# Mutations in a minibinder designed against a Leptospira thioesterase superfamily protein

Target sequence: MPKPVRYSYSYLQKVAWGDMDAFGHVNHVVYAKYFENARANYFTDLKLWDTSDTSSQTGPVITHIQVEYRKQVRYPDTLEITMQVDSVSSRSFKISCTMWNQEGDCVATASGEFLWLNFVTQKPTQLPEIYKSLFAQSRV

Starting minibinder, 63 residues: SLEARVRKILMRLATENPDVEAVVIFRDEEGELVVKVLSNSEEMKELYQREVGPDVKVILEPV

Backbone model:
């Protein structure tokens, strides 16, 4: 998979020594955390999520996550995580990413499907229009 | 390209400097390349700006 020449958002994730398991490589569960870090930061930068407002009654909940592991990663390293919005519907969206090492190799890909949930009613609700507009602008 | 060189520099700096939590690269509304450094260290802003050159905007975001 060739590394994109242009993309709108990149998150540089440091690999921590503690991310490695006893076999000396980043544990597979940690890759999902890297995806979440990049996604959360992406939403914060698009102003889709105010992390200082804990009173919010609706928000995204992940319903499916998929990670494809392609190359082992070791400390020290930094991964570039490139993000994209794959699809948007009335109550849901899908985001994917590709993770690149310093040599430019793809070490993993990840994707997540999200549902917009009302936390009080515990039921799916409409994705706010501002999010639909921003996601449409972010799609290639 | 400028962007490719900047990314290589940033990945190296992030690996080498423990005072940086994360680095974000994006283009602003005018199409200019922006580097956001997540760190409480003002010295990191100066370091990153020096390394990427004057044509790239570097901003510091405290963590």

The site on this Leptospira thioesterase superfamily protein centred on the target's strand residues Tyr9, Ser10, Tyr11, Leu12 and Lys14, together with Thr78 and Glu80. Around them lay the target's N-terminal loop from Lys3 to Ser8, a helix bearing Asn41 and Asp45, and a loop bearing Gln102. All structures and binding changes were computed predictions, not measurements.

Each mutant was made from the best binder so far, called the current lead. The first lead was the starting design, which could not be placed on the target with confidence.

(1) Ala22→Ile, in the binder's first strand, appeared to leave predicted affinity lower. Neither version had a reliable binding position, so contacts could not explain the cost of the larger, branched side chain. The starting design was kept.

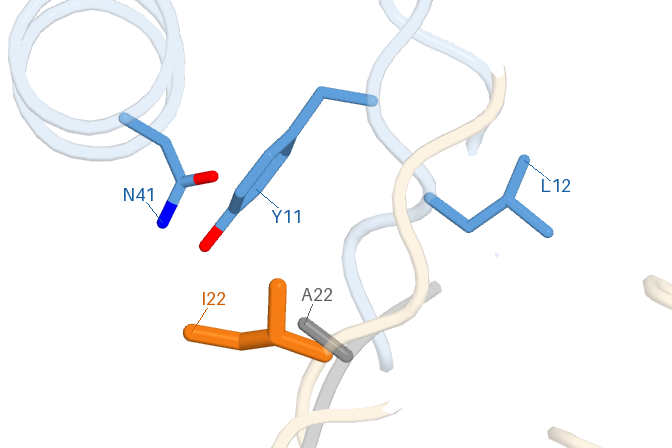
Ala22→Ile with target Tyr11, Leu12 and Asn41, showing the old side chain in gray, the new one in orange and target residues in blue. Dashes in these pictures mark polar contacts in a single prediction; the text goes by what most predictions agree on, which may be fewer bonds.

(2) The Lys36→Tyr mutant was predicted to be a worse binder than the current lead. It exchanged a flexible, positive side chain on the second strand for an aromatic ring. Placement remained uncertain, leaving no interaction to blame, and the mutation was dropped.

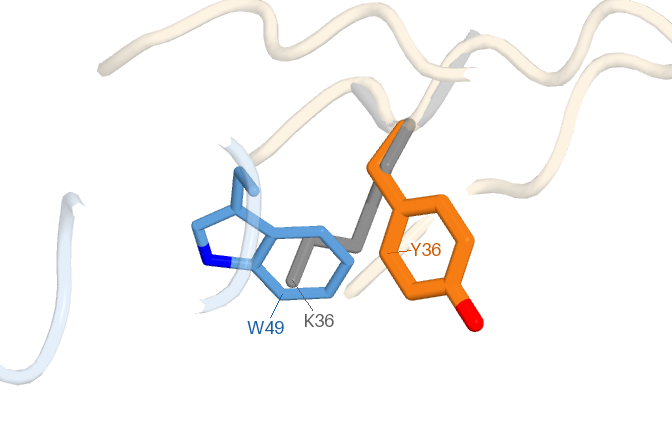
Lys36→Tyr with target Trp49, the old binder superimposed on the new pose.

(3) In modelled binding, Arg27→Trp/Tyr48→Phe far outperformed the current lead. The binder now adopted a defined position. Trp27, on the first strand, lightly brushed target Tyr7 and Ser8, while Phe48, on the second helix, made no consistent contact. Both mutations reduced polarity and may have helped the fold or its docking, but such sparse contacts did not explain the gain, and neither could be credited alone. The double mutant became the lead.

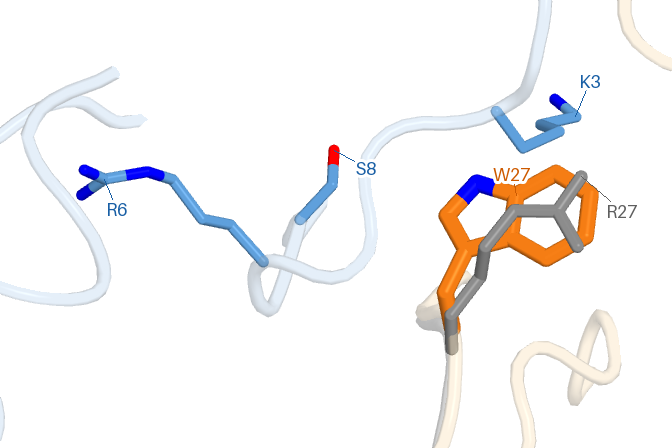
Arg27→Trp with target Lys3, Arg6 and Ser8.

(4) The Ala14→Gly mutant's predicted affinity decreased sharply. The backbone of Ala14, in the first helix, had formed a hydrogen bond to target Lys14, and with glycine the binder lost its defined position. Glycine can make the same bond, so the likelier cause was its flexibility, which tends to destabilize helices. Alanine was retained.

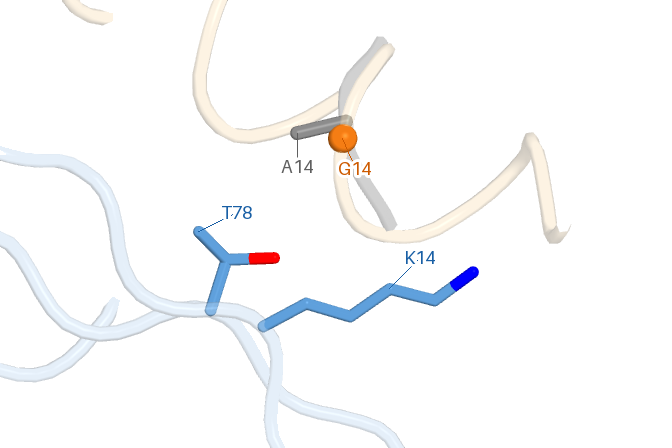
Ala14→Gly with target Lys14 and Thr78.

(5) Glu21→Met/Phe26→Val was expected to give a looser binder than the current lead. On the first strand, residue 21 only grazed target Lys14 in either form. Phe26 had lain at the margin of target Ser8 and Tyr9, whereas Val26 rested against Tyr9. That closer contact did not account for the decline, and both mutations were discarded.

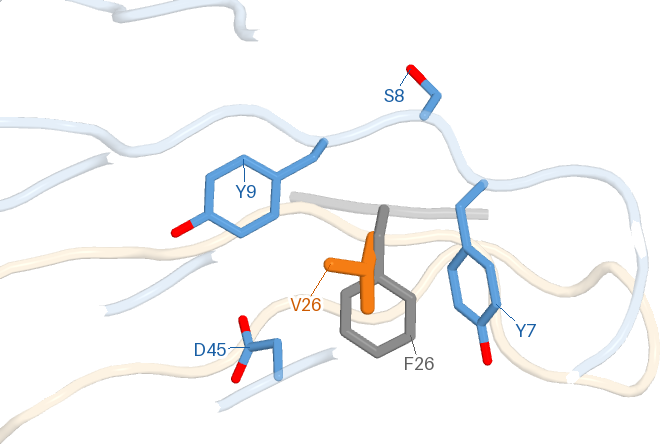
Phe26→Val with target Tyr7, Ser8, Tyr9 and Asp45.

(6) For predicted binding, Ala22→Gly was roughly neutral. Ala22 had sat against target Tyr11, while glycine made only glancing contact with target Tyr11 and Leu12. The methyl group apparently contributed little, but removing it brought no clear benefit, and the lead was unchanged.

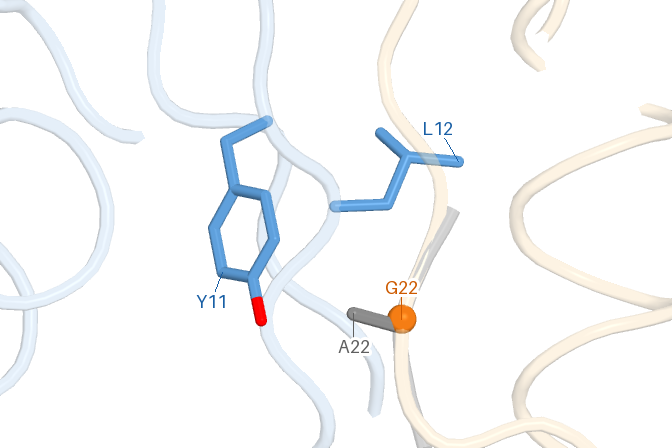
Ala22→Gly with target Tyr11 and Leu12.

(7) Arg7→Tyr/Val23→Leu seemed to leave computed affinity far lower. Arg7, on the first helix, had formed a salt bridge with target Glu80 and a hydrogen bond to target Ser10. Val23 had lain against target Leu12 and bonded to it backbone to backbone, as paired strands do. The mutant had no dependable placement and was rejected. Either the lost charge or leucine's weaker preference for strands could have been responsible.

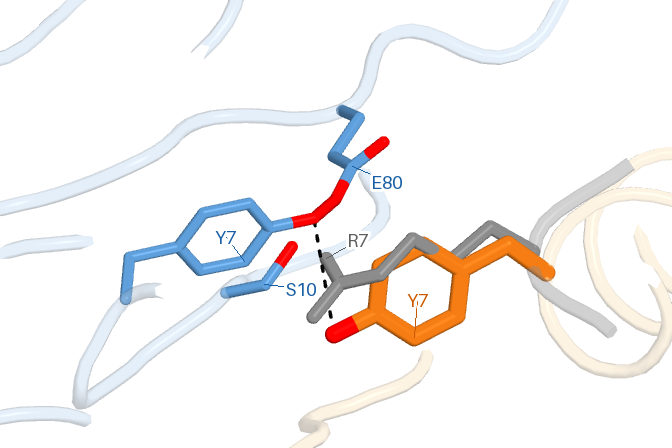
Arg7→Tyr with target Tyr7, Ser10 and Glu80.

(8) The Ile25→Leu mutant was modelled as a better binder than the current lead. This first-strand residue kept its backbone hydrogen bond with target Ser10 but gave up its packing against target Ser10 and Leu12. Elsewhere, binder Leu10 met target Leu12 and binder Phe26 met target Tyr9, although binder Arg7 approached the similarly charged target Lys3. Moving the side chain's branch point may have let neighbouring residues settle more favorably. Leu25 was carried forward.

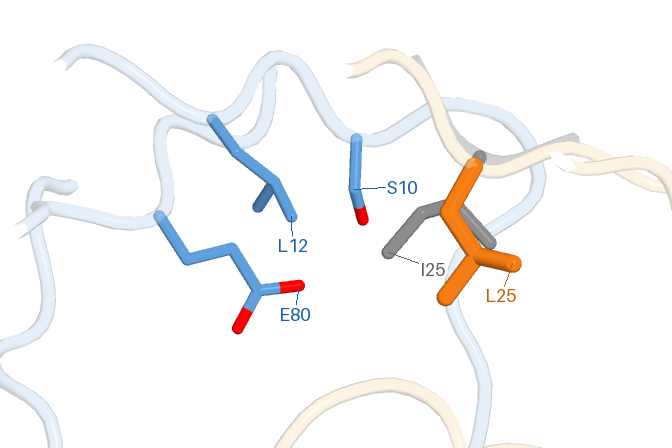
Ile25→Leu with target Ser10, Leu12 and Glu80.

(9) In predicted binding, Val20→Ala/Lys36→Tyr fell far short of the current lead. The backbone of loop residue Val20 had hydrogen-bonded to target Lys14, and Lys36 had formed a salt bridge with target Asp45. The mutant could not be positioned reliably and was set aside. Tyrosine cannot replace that charge pair, but the smaller residue at position 20 may also have unsettled the loop.

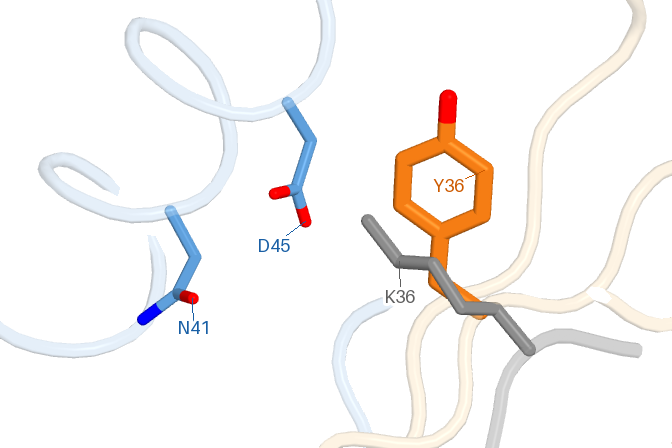
Lys36→Tyr with target Asn41 and Asp45.

(10) The Phe26→Asp/Lys36→Arg mutant's computed affinity dropped steeply. Phe26 had leaned on target Tyr9 and Lys36 had paired with target Asp45, but docking now became uncertain. Arginine preserved the positive charge in a different shape, whereas aspartate replaced an aromatic surface with a negative charge that target Asp45 might repel. Asp26 was thus the more plausible cause, though it was not tested alone. Neither mutation was kept.

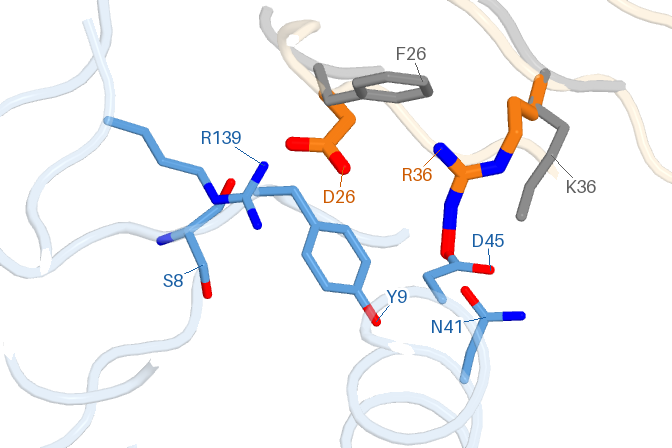
Phe26→Asp/Lys36→Arg with target Ser8, Tyr9, Asn41, Asp45 and Arg139.

(11) Val20→Glu was predicted to make the binder far looser than the current lead. Val20 had engaged target Lys14 through its backbone, and although glutamate could in principle pair with that lysine, the mutant had no settled position. Valine may have supported the loop through hydrophobic packing within the binder, which would also fit the earlier mutant containing Ala20. Valine stayed.

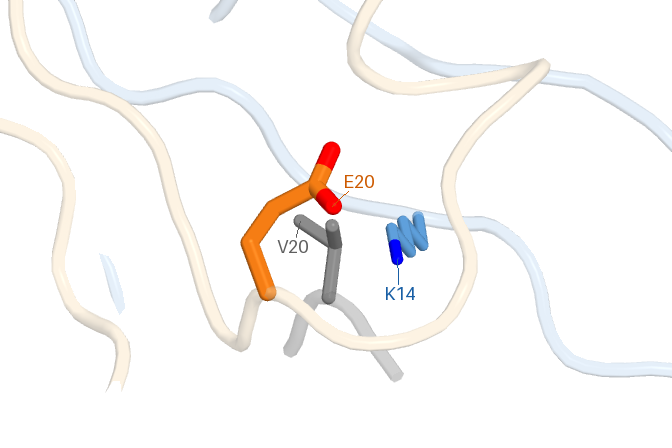
Val20→Glu with target Lys14.

(12) For modelled binding, Thr15→Ile/Val24→Leu was strongly detrimental. Thr15, on the first helix, had contacted target Pro76 and Asp77 and hydrogen-bonded to target Thr78 and Gln102. Val24, on the first strand, had nestled against target Tyr9 and Tyr11. The mutant lacked a credible binding position and was dropped. Isoleucine removed a hydrogen-bonding hydroxyl and leucine added bulk beside the aromatic rings, but their effects could not be separated.

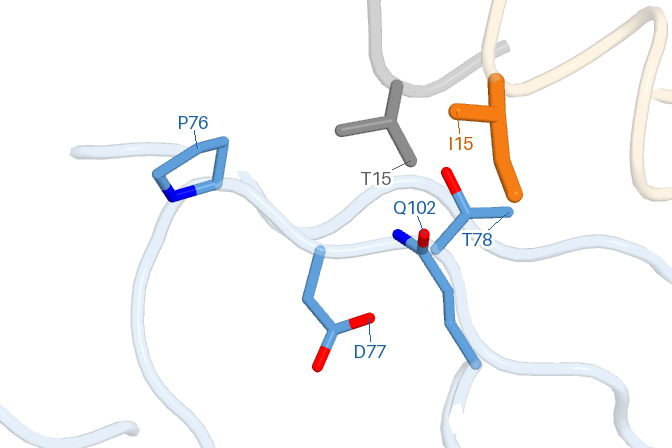
Thr15→Ile with target Pro76, Asp77, Thr78 and Gln102.

(13) Val24→Leu alone appeared to leave predicted affinity far lower. The arrangement that had held Val24 against target Tyr9 and Tyr11 again gave way to uncertain docking, suggesting too little room for a longer side chain. This mutation was enough to produce a large loss like the preceding one, so the effect of Ile15 remained unknown. The lead was unchanged.

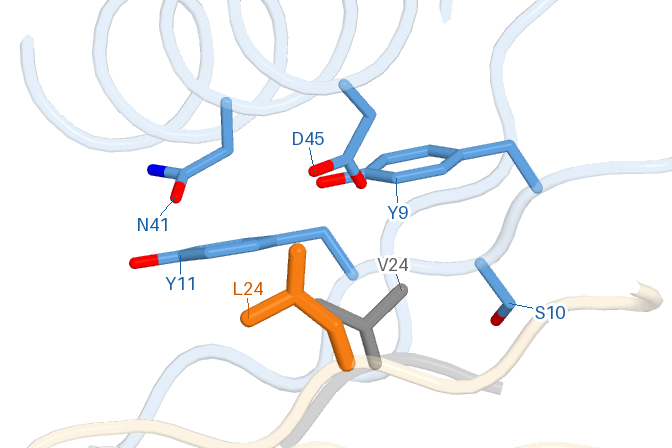
Val24→Leu with target Tyr9, Ser10, Tyr11, Asn41 and Asp45.

(14) The Arg7→Tyr mutant was computed to be a much worse binder than the current lead. Arg7 had lain against target Tyr7 and Glu80, forming a salt bridge with the latter despite the nearby target Lys3. With tyrosine, the binder could not be placed with confidence. The attraction to target Glu80 probably outweighed any repulsion from that lysine, and arginine was retained.

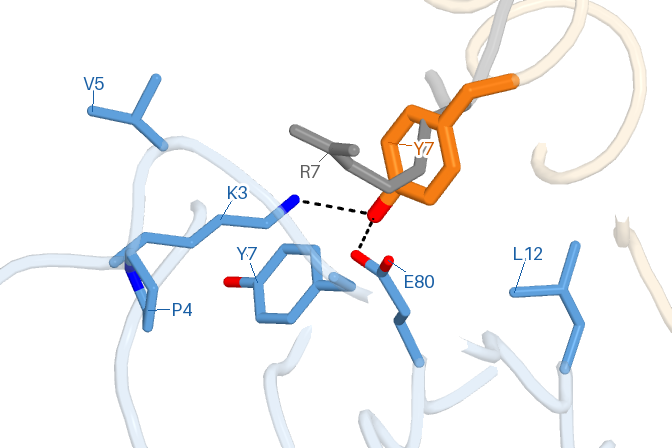
Arg7→Tyr with target Lys3, Pro4, Val5, Tyr7, Leu12 and Glu80.

(15) The Leu25→Phe mutant outperformed the current lead in predicted binding. Phe25 preserved the backbone hydrogen bond with target Ser10 and added packing against target Ser10, Leu12 and Glu80. Binder Arg7 also no longer sat close to target Lys3. The broad ring presumably covered surface that leucine had left open, and Phe25 was adopted.

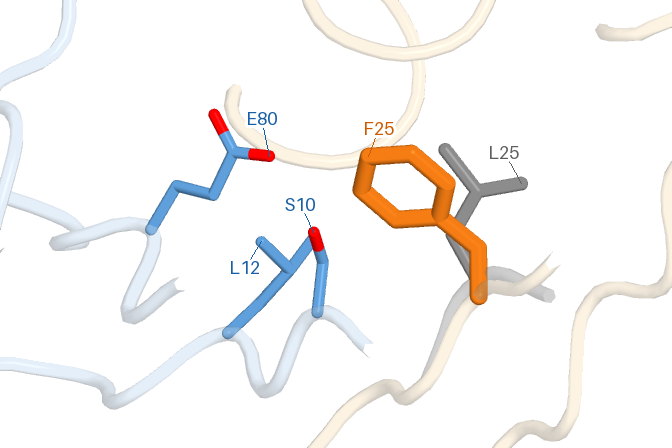
Leu25→Phe with target Ser10, Leu12 and Glu80.

(16) The Arg7→Asn/Arg12→Thr mutant's modelled affinity decreased greatly. Asn7 made a hydrogen bond to target Glu80 in place of arginine's salt bridge and packing. Further along the first helix, residue 12 only skimmed target Gln102 in either form, and binder Met11 gained a backbone hydrogen bond to that glutamine. The lost charge pair was the likeliest explanation, consistent with the tyrosine mutants at position 7, although Thr12 may also have weakened the helix. Both mutations were rejected.

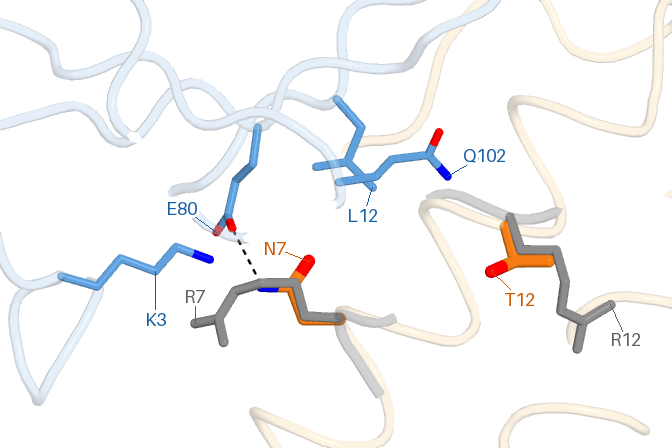
Arg7→Asn/Arg12→Thr with target Lys3, Leu12, Glu80 and Gln102.

(17) Ala14→Thr was expected to make the binder neither appreciably tighter nor looser. Threonine kept alanine's backbone hydrogen bond and packing with target Lys14 and also reached target Thr78, while binder Thr15 gained contact with target Asp77. The added contact brought no evident advantage, perhaps because threonine suits a helix less well. Ala14 remained in the lead.

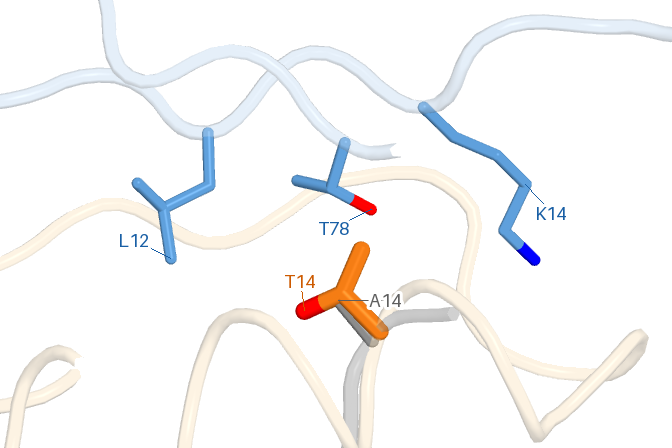
Ala14→Thr with target Leu12, Lys14 and Thr78.

(18) For predicted binding, Val24→Ala was beneficial. Valine had touched target Tyr9 and Tyr11, whereas alanine touched only Tyr9, and the binder shifted. Binder Phe26 gained contact with target Asp45, and binder Lys36 gained a hydrogen bond to target Asn41. In exchange, binder Leu10 and Met11 drew away from target Leu12, Met11 also left target Leu79, and binder Arg7 again neared target Lys3. Together with the leucine result, this suggested that a small residue here let the binder's sheet settle toward the target helix. The mutant became the lead.

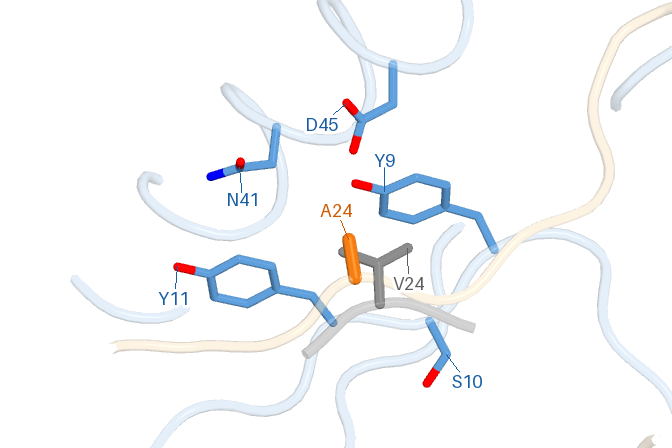
Val24→Ala with target Tyr9, Ser10, Tyr11, Asn41 and Asp45.

(19) Glu21→Gly seemed to leave computed affinity about where it was. Both residues made only marginal contact with target Lys14, so the glutamate's charge apparently added little at the interface. The mutation was not carried forward.

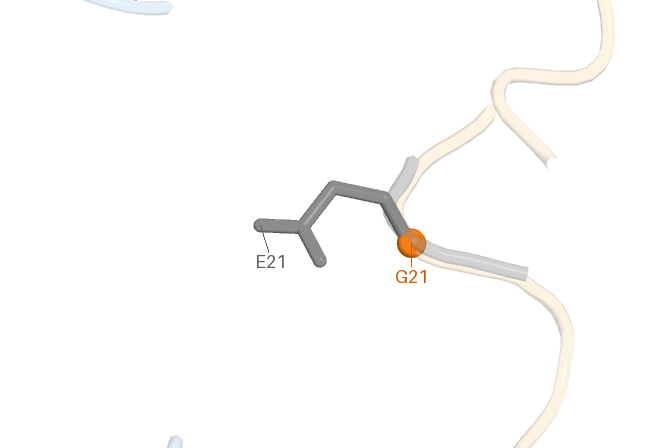
Glu21→Gly, with no target residue near enough to be drawn.

The best design was mutant 18, which differed from the start by Val24→Ala/Ile25→Phe/Arg27→Trp/Tyr48→Phe. It was predicted to bind far better than the starting design, with a confidently modelled interface.

Final sequence: SLEARVRKILMRLATENPDVEAVAFFWDEEGELVVKVLSNSEEMKELFQREVGPDVKVILEPV

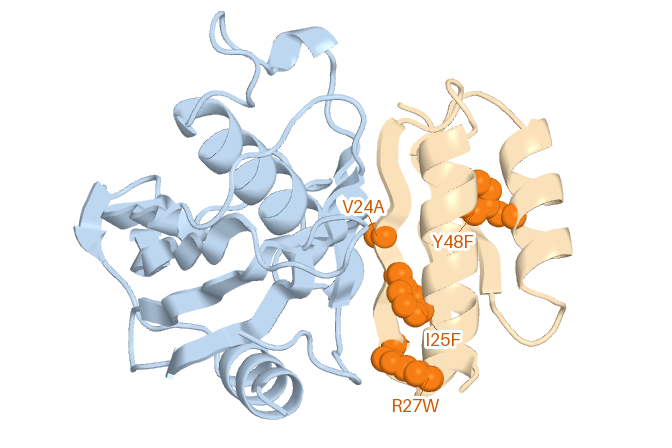
The final complex, with the target in pale blue, the binder in pale orange and the side chains that differ from the start as orange spheres.

Overall, the predictions favored a binder that paired its first strand with the target's strand, through backbone hydrogen bonds from binder Val23 and Phe25 to target Leu12 and Ser10. Neighbouring positions needed different sizes. At binder position 24, facing target Tyr9, alanine surpassed valine and leucine was heavily penalized. At position 25, phenylalanine surpassed leucine, which had surpassed isoleucine, although after the shift Phe25 kept only its contact with target Ser10. Binder Phe26 covered target Tyr9 and Asp45, and binder Trp27 met target Ser8. The benefit of Trp27 was established only together with Phe48, which lay outside the interface.

The favored design also held long, positive side chains opposite the target's acids, with binder Arg7 at target Glu80 and binder Lys36 at target Asp45. The evidence was more direct for Arg7. Binder Met11 and the hydrogen-bonding Thr15 met target Thr78 and Gln102, while the backbones of binder Ala14, Asn17 and Val20 held target Lys14.

The predictions argued against removing the binder's charge at position 7, or placing glycine at 14, glutamate at 20 or extra bulk at 22 or 24. Replacing Phe26 was also disfavored, though only tested in double mutants. Positions 21 and 22 each tolerated glycine, and position 14 tolerated threonine, without a predicted gain.